# Side-chain requirements of a minibinder against a hemerythrin-like protein

The target was a hemerythrin-like domain-containing protein from the Bacteroidota/Chlorobiota group, possibly represented here by a single domain.

Target sequence: MKRHESLIKLSQDHHDGLIAAQLLKRGAADYKGMPSDFKGKSEYIVEFYNKHLIPHFKNEEEKLFPAVDKVDAQIDKLIQELVLEHKQITDYIKSVEINNHTEETLNELGDLLDKHIRKEERELFELIQNKLNEKELEKIKKILSE

Starting minibinder, 94 residues: QLKKEFRKLLIKLAKKLMKKMKKEGVSEEKAEKIIELLFKIYKEFVEGEEDYDEIMDLFDKLFDLMEDLDKEIKKEVFKILKMLIKAARKMFKQ

The predicted pose of the binder on its target:
Amino acid sequence: MKRHESLIKLSQDHHDGLIAAQLLKRGAADYKGMPSDFKGKSEYIVEFYNKHLIPHFKNEEEKLFPAVDKVDAQIDKLIQELVLEHKQITDYIKSVEINNHTEETLNELGDLLDKHIRKEERELFELIQNKLNEKELEKIKKILSE
Amino acid sequence: QLKKEFRKLLIKLAKKLMKKMKKEGVSEEKAEKIIELLFKIYKEFVEGEEDYDEIMDLFDKLFDLMEDLDKEIKKEVFKILKMLIKAARKMFKQ
Repeated sequence: MKRHESLIKLSQDHHDGLIAAQLLKRGAADYKGMPSDFKGKSEYIVEFYNKHLIPHFKNEEEKLFPAVDKVDAQIDKLIQELVLEHKQITDYIKSVEINNHTEETLNELGDLLDKHIRKEERELFELIQNKLNEKELEKIKKILSE
Repeated sequence: QLKKEFRKLLIKLAKKLMKKMKKEGVSEEKAEKIIELLFKIYKEFVEGEEDYDEIMDLFDKLFDLMEDLDKEIKKEVFKILKMLIKAARKMFKQ
């Protein structure tokens, strides 16, 4: 499905997120500034969280999700699940920040991040585009622009 | 135009990637498929409508093909992917 212009900025964040999720998995490649060892992966994902995920989650929880609240029961259920997953991702990051984690923690975080992004794209965003008309979608575009 | 500049950059990087894959013994068929997938991703990000199901499927196919590749080859593929994401953001702002 073509992504509506109102959601493209969030979807572009998700492209970066899919790469980040892949880099957390065992056997990931070294990329400039994206190390493949345990310490490097840990430092990378904490920085990615602070620079990219925090503002992304904030845009979703403070702007997108309220704008589509009570439009559709399936959308509402998905939003509840996605907010819980934001908390789960954050809890994983907190364990990484205090060095209370293992390689398995990083693999689990990578899997969760990947599945979370796909749920947003294939389920939530598709429902939003199918249930809202063009006027409602333009309102979302304005809200997400600032 | 900006599309032409990104396409020229992709062609340059793809030629470099192809040479590295041949040097490291990657089969011609696998190397060509990796290059093909990168150009399909370029098409979705720069020339297309950003069909997200197609983009995720292309990422999955690319990551599967990359799984057993040498670290230096993987590094070059991720460099190209990051460039394509940056290009998509610039095209959207226009």

The site centred on the target helix bearing Q12, H15, D16, L18, I19, Q22 and L23. Around it lay the N-terminus, a loop running from K25 to P35, and a helical stretch carrying R118, E121 and R122.

All structures were computer models, and effects on binding were predicted from their interfaces rather than measured. Each mutant was built from and compared with the reference, the best design up to that point. Mutated positions always belong to the binder.

## E to T at position 50, D to E at 51, D to T at 57 and I to W at 85

Together, these mutations were predicted to be damaging. In the binder loop, T50 lacked the earlier backbone hydrogen bond to target R3, while E51 preserved the contacts with target M1. On helix 3, T57 could not retain the salt bridge to target R122. W85, on helix 4, kept its packing and added a hydrogen bond to target D16. The losses may have outweighed this gain, although no single cause could be assigned.

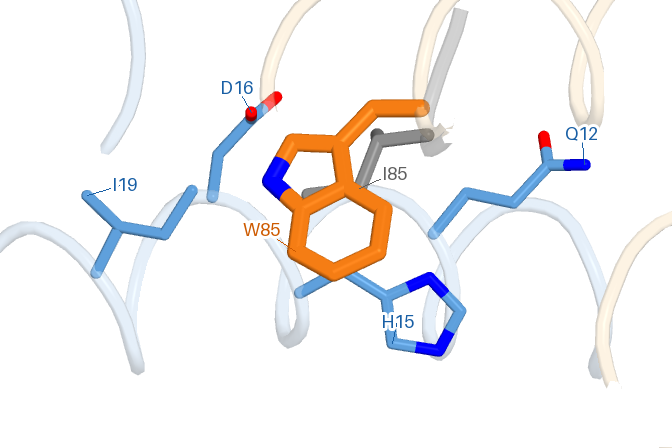
I to W at position 85 beside target Q12, H15, D16 and I19, with the old side chain gray, the new one orange and target residues blue. These views use one predicted model apiece and draw its polar contacts as dashes; only those that persist from model to model count as bonds in the text.

## K to Y at position 79

This helix 4 mutation was predicted to be tolerated, and the reference stood. The lysine had rested against target Y31, whereas the tyrosine found no stable partner, suggesting that the original contact contributed little.

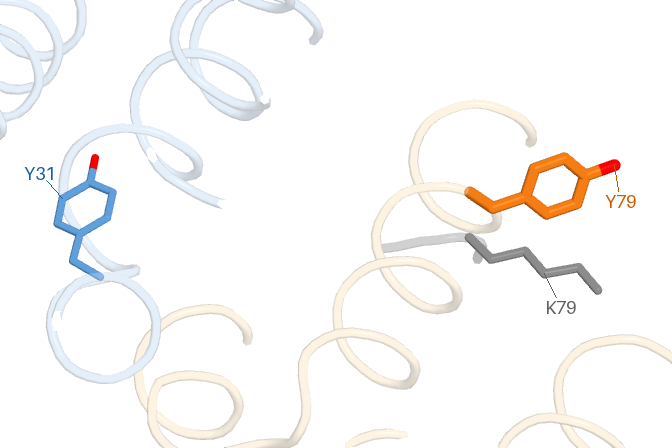
K to Y at position 79 with target Y31.

## E to D at position 49

Shortening this loop side chain was predicted to be neutral and was not adopted. D49 stayed against target K2 and formed a salt bridge with it, but binder E50 lost its backbone hydrogen bond to target R3. The two changes may have cancelled.

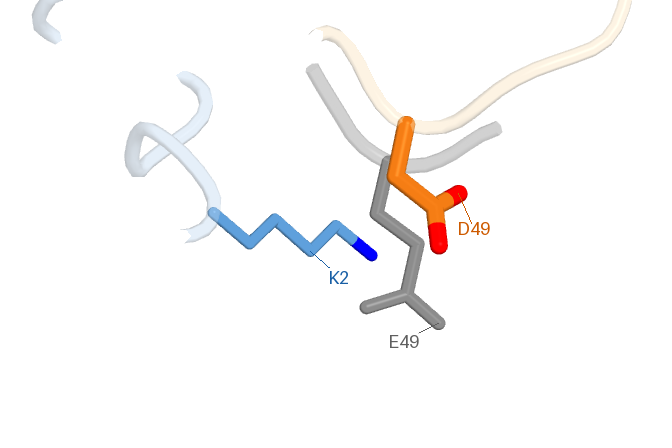
E to D at position 49 with target K2.

## K to M at position 75

Methionine at this helix 4 position was predicted to be advantageous, and the mutant became the reference. The lysine had lain against target D30 and Y31; the methionine met A28 and D30 instead. Binder K71 also gained a salt bridge to target D37. An uncharged side chain plausibly suited this loop because it could be covered without the cost of stripping water from a charge.

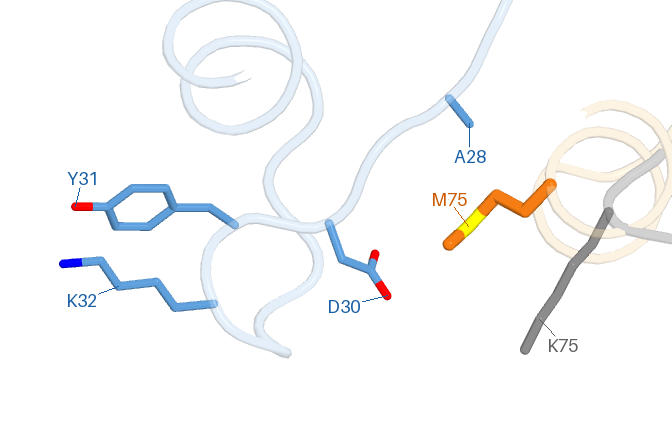
K to M at position 75 with target A28, D30, Y31 and K32.

## E to A at position 76

The models predicted this helix 4 mutation to be tolerated, leaving the reference unchanged. Neither glutamate nor alanine made lasting contact with the target.

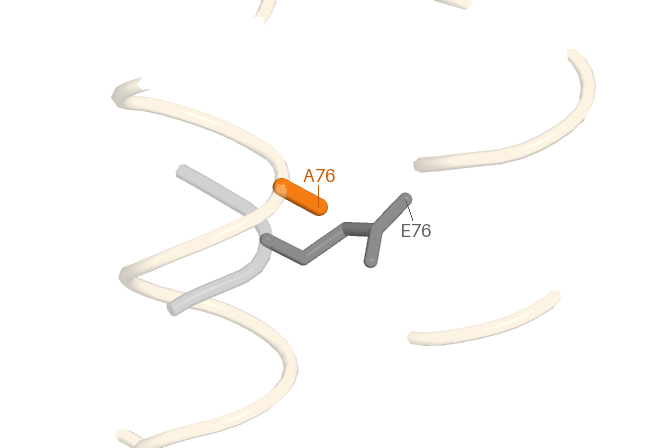
E to A at position 76, with no target residue close enough to be drawn.

## F to T at position 78

Threonine here was predicted to be damaging. From helix 4, the phenylalanine had covered target I19, Q22, L23 and G27, whereas threonine only grazed I19. A small, polar side chain probably left this largely hydrophobic patch unfilled.

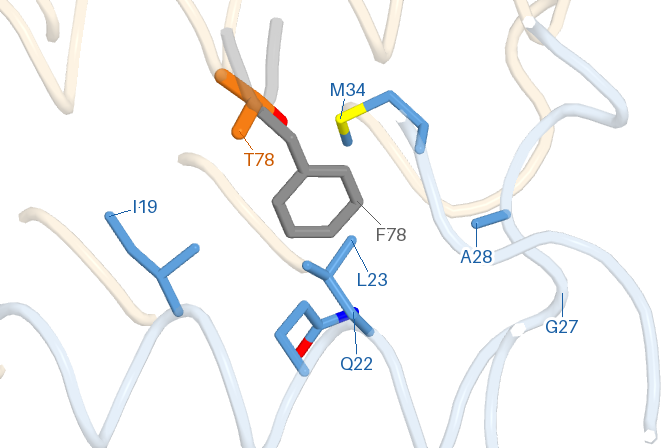
F to T at position 78 with target I19, Q22, L23, G27, A28 and M34.

## M to L at position 75

Leucine was predicted to be tolerated, although methionine was retained. L75 only brushed target A28, A29 and D30, while binder F59 gained contact with target H15. Since the looser fit carried no evident penalty, nonpolar character may have mattered more here than exact shape.

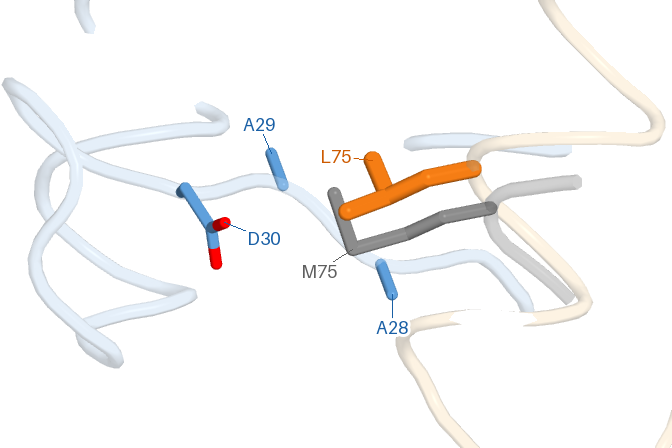
M to L at position 75 with target A28, A29 and D30.

## F to Y at position 45, E to P at 50, D to V at 53 and K to Y at 79

This combination was predicted to be advantageous, and all four mutations entered the reference. Y45, on helix 2, kept the packing against target H15 and added a hydrogen bond to it. P50 lost the backbone bond to target R3. V53, on helix 3, gave up a salt bridge to target R122 but also removed a negative charge near target E126. Position 79 had no stable contact before or after.

Meanwhile, binder Y52 gained packing against target I8 and Q12 and a hydrogen bond to Q12. Added hydrogen bonding and relief of repulsion were both plausible contributors, but the mutations' shares could not be separated.

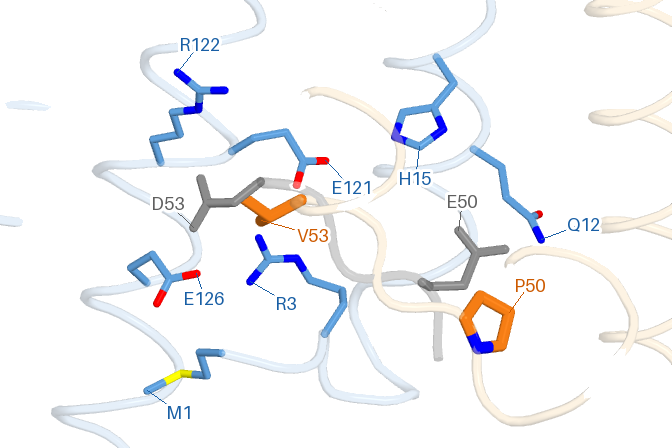
D to V at position 53 and E to P at position 50, with target M1, R3, Q12, H15, E121, R122 and E126.

## I to Y at position 55

The prediction for this helix 3 mutation was damaging. Like isoleucine, the tyrosine contacted target H15, and it even added a hydrogen bond. However, binder Y52 lost its interactions with target I8 and Q12 and moved against E121. The larger ring may have displaced its neighbour, at a cost that renewed contacts with the target's N-terminus did not repay.

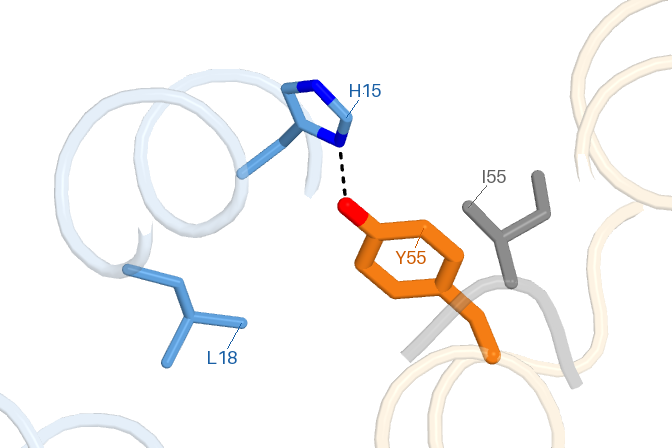
I to Y at position 55 with target H15 and L18.

## Y to H at position 52, I to Y at 55, F to L at 78 and L to W at 81

These mutations were jointly predicted to be severely damaging. On helix 3, H52 held target S11 and H15 but lost R3, I8 and Q12, and Y55 remained against H15. On helix 4, L78 kept only target Q22, while W81 reached L18 as well as I19. Binder Y45 also lost its hydrogen bond to target H15. Both helices had thus surrendered aromatic contacts, although only the mutation at 55 had been shown to be unfavourable alone.

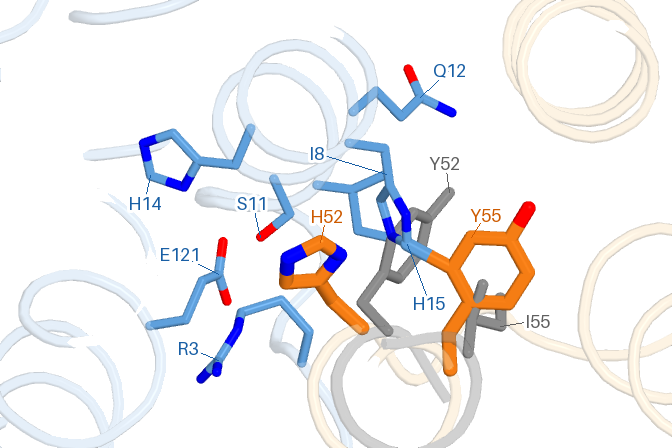
Y to H at position 52 and I to Y at position 55, with target R3, I8, S11, Q12, H14, H15 and E121.

## F to E at position 92

Near the binder's C-terminus, glutamate was predicted to be tolerated but was not kept. The phenylalanine had touched target E5 and I8. E92 preserved the I8 contact while placing a like charge near E5, perhaps harmlessly because a flexible chain end can adjust.

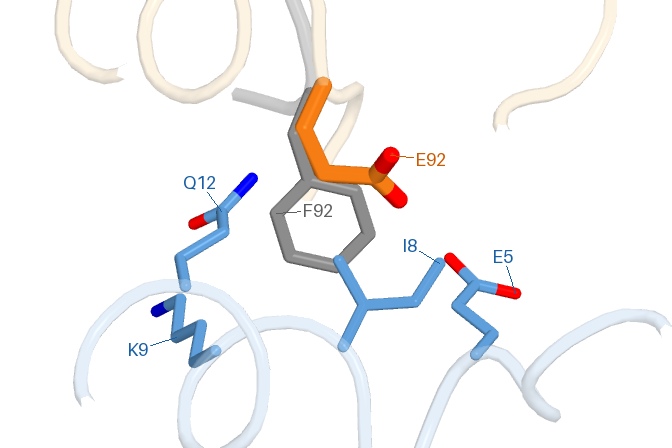
F to E at position 92 with target E5, I8, K9 and Q12.

## Y to H at position 52, I to T at 55, F to L at 59 and R to T at 89

A strongly damaging effect was predicted for this set. H52 lost its interactions with target Q12, while T55 stayed against target H15. L59, on helix 3, no longer reached target L18 or I19. T89, on helix 4, lost the arginine's packing on target Q12 and its salt bridges to D13 and D16. Smaller side chains probably weakened hydrophobic and charged contacts at once, in unknown proportions.

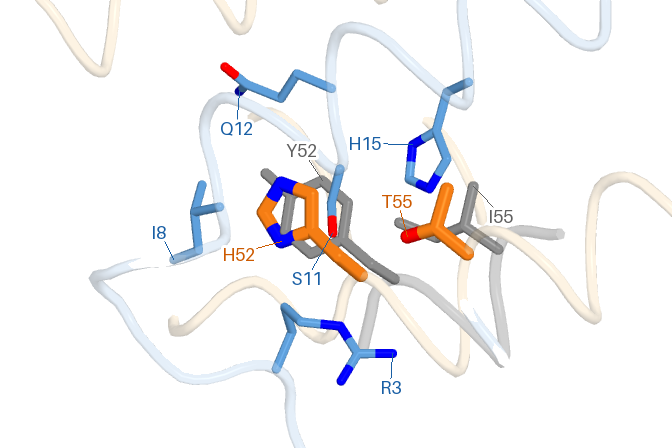
Y to H at position 52 and I to T at position 55, with target R3, I8, S11, Q12 and H15.

## Y to R at position 45

Arginine was predicted to be highly damaging. The tyrosine had both lain against and hydrogen-bonded to target H15, whereas R45 merely skimmed target Q12. Binder F59 also lost contact with target I19. A flexible, charged side chain was apparently a poor substitute for an aromatic ring beside the histidine.

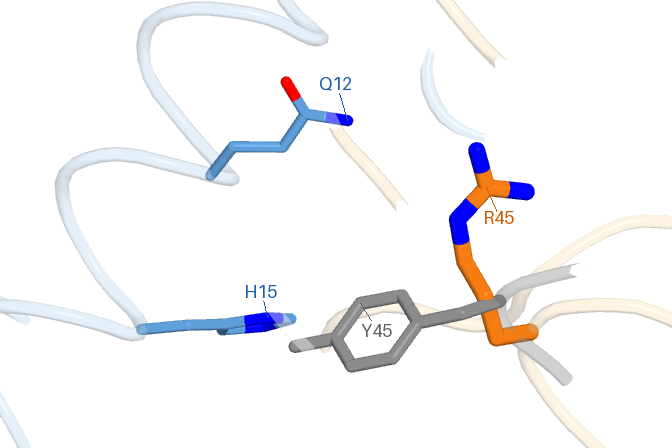
Y to R at position 45 with target Q12 and H15.

## D to E at position 60

Lengthening this helix 3 side chain was predicted to be strongly advantageous, giving a new reference. The aspartate had formed a salt bridge with target R118; the glutamate bridged to R122 and lay against both arginines. The binder also shifted on the target, bringing its V53 against target K2 and R3 and its F63 against target L18, although binder Y52 left target S11. The extra methylene may have allowed a better overall seating, so the gain need not have been purely local.

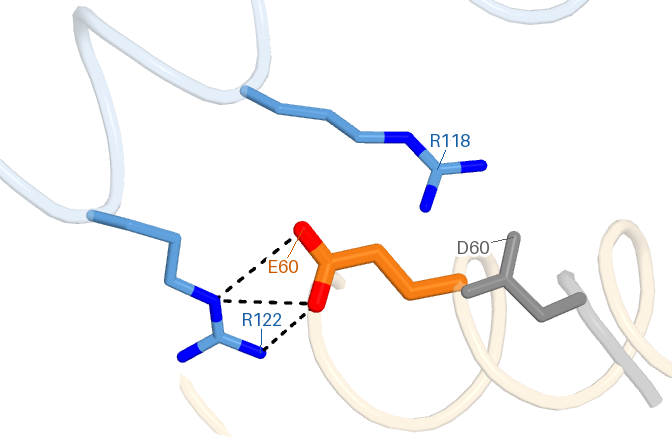
D to E at position 60 with target R118 and R122.

## D to A at position 51, F to M at 63, D to E at 64 and I to T at 85

In combination, these were predicted to be damaging. A51 lost only a marginal contact with target K2. On helix 3, M63 kept target Q22 but lost L18, and E64 lost the salt bridge to target R118, which binder E60 took up. T85 exchanged packing on target H15 for a hydrogen bond to D16. Reduced packing on the central helix was a possible cause, though no mutation was isolated.

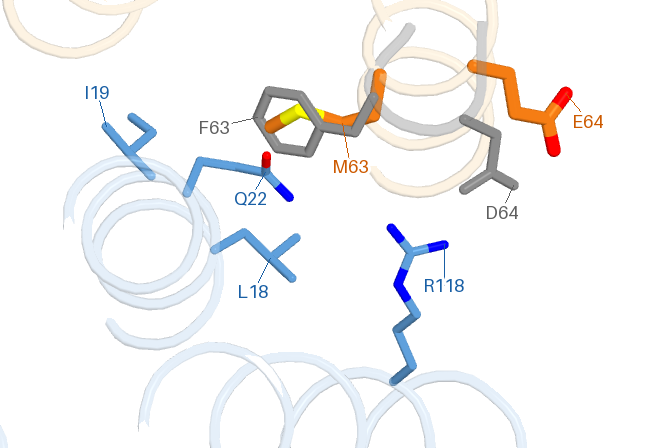
F to M at position 63 and D to E at position 64, with target L18, I19, Q22 and R118.

## F to Q at position 78

Glutamine was predicted to be very damaging. It contacted target I19 and L23, where phenylalanine had met Q22 and L23, and binder K71 lost its hydrogen bonds to the backbone of target L23, K25 and G27. As with threonine, a polar group seemed ill suited to this patch, even when long enough to reach it.

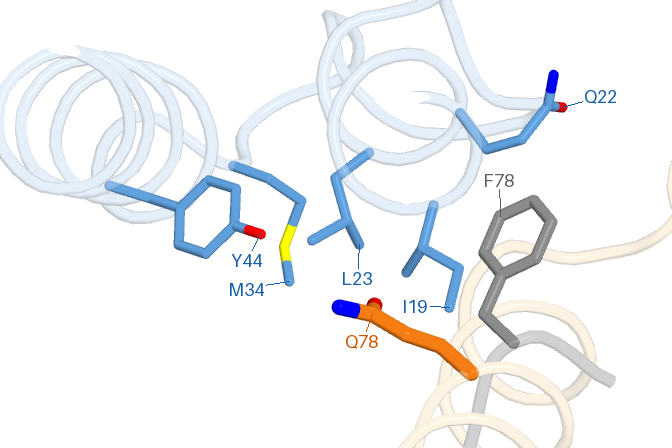
F to Q at position 78 with target I19, Q22, L23, M34 and Y44.

## E to K at position 72

This charge reversal on helix 4 was predicted to be tolerated, and the reference was kept. Contact with target A29 became marginal, but the glutamate had had no charged partner to lose.

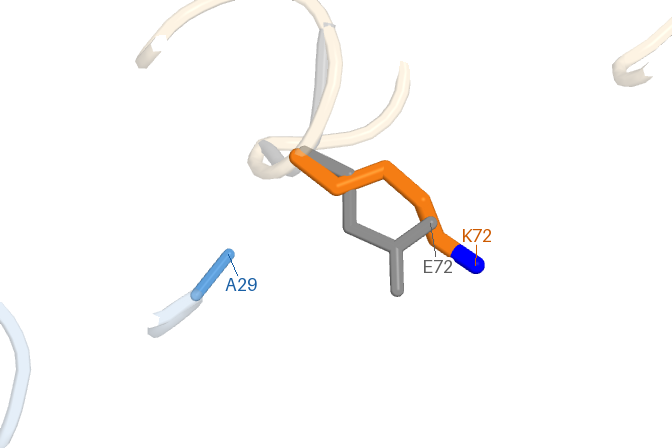
E to K at position 72 with target A29.

## K to P at position 71

Proline in helix 4 was predicted to be damaging. It preserved packing against target G27, A28 and A29 and removed a like charge near target K41. However, it could not replace the lysine's hydrogen bonds to the backbone of target L23, K25 and G27, which probably secured the loop. Binder D64 also lost its salt bridge to target R118.

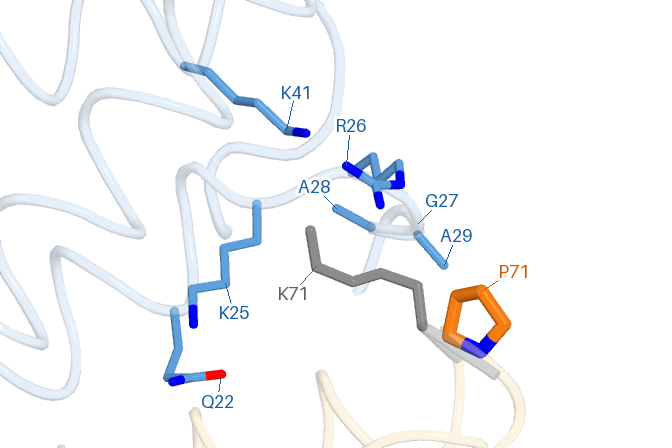
K to P at position 71 with target Q22, K25, R26, G27, A28, A29 and K41.

## The best design and the target's preferences

The best design carried F to Y at position 45, E to P at 50, D to V at 53, D to E at 60, K to M at 75 and K to Y at 79. It was predicted to bind far better than the starting design, with a confidently modelled interface.

Final sequence: QLKKEFRKLLIKLAKKLMKKMKKEGVSEEKAEKIIELLFKIYKEYVEGEPDYVEIMDLFEKLFDLMEDLDKEIKMEVFYILKMLIKAARKMFKQ

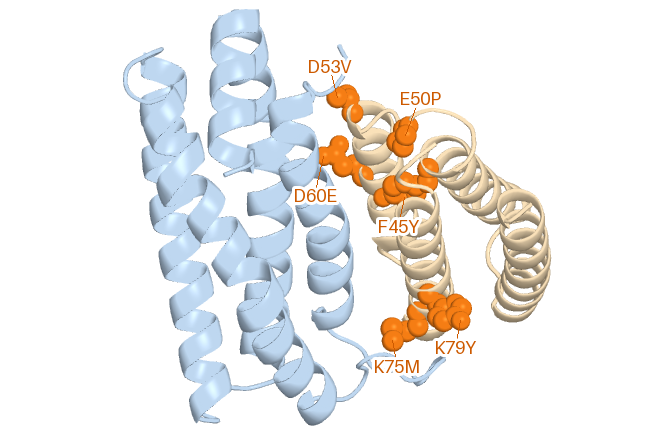
The whole final complex, with the target pale blue, the binder pale orange and side chains that differ from the start as orange spheres.

The predictions favoured aromatic and hydrophobic cover of the target's central helix. Binder Y45 and I55 met target H15, and binder F78 covered target Q22 and L23. Binder Y52, F59, F63 and I85 completed this surface, although they were mutated only in groups.

On one flank, the models favoured glutamate at position 60, which joined binder D57 and D64 in pairing with target R118 and R122. On the other, they favoured lysine at 71 to hydrogen-bond to the target backbone, and methionine or leucine at 75. Positions 49, 72, 76, 79 and 92 accepted the substitutions tried.

The changes to avoid, according to the predictions, were polar residues at 78, arginine at 45, a bulky ring at 55 and proline at 71. An added hydrogen bond or salt bridge offered no assurance of improvement when neighbouring contacts were lost.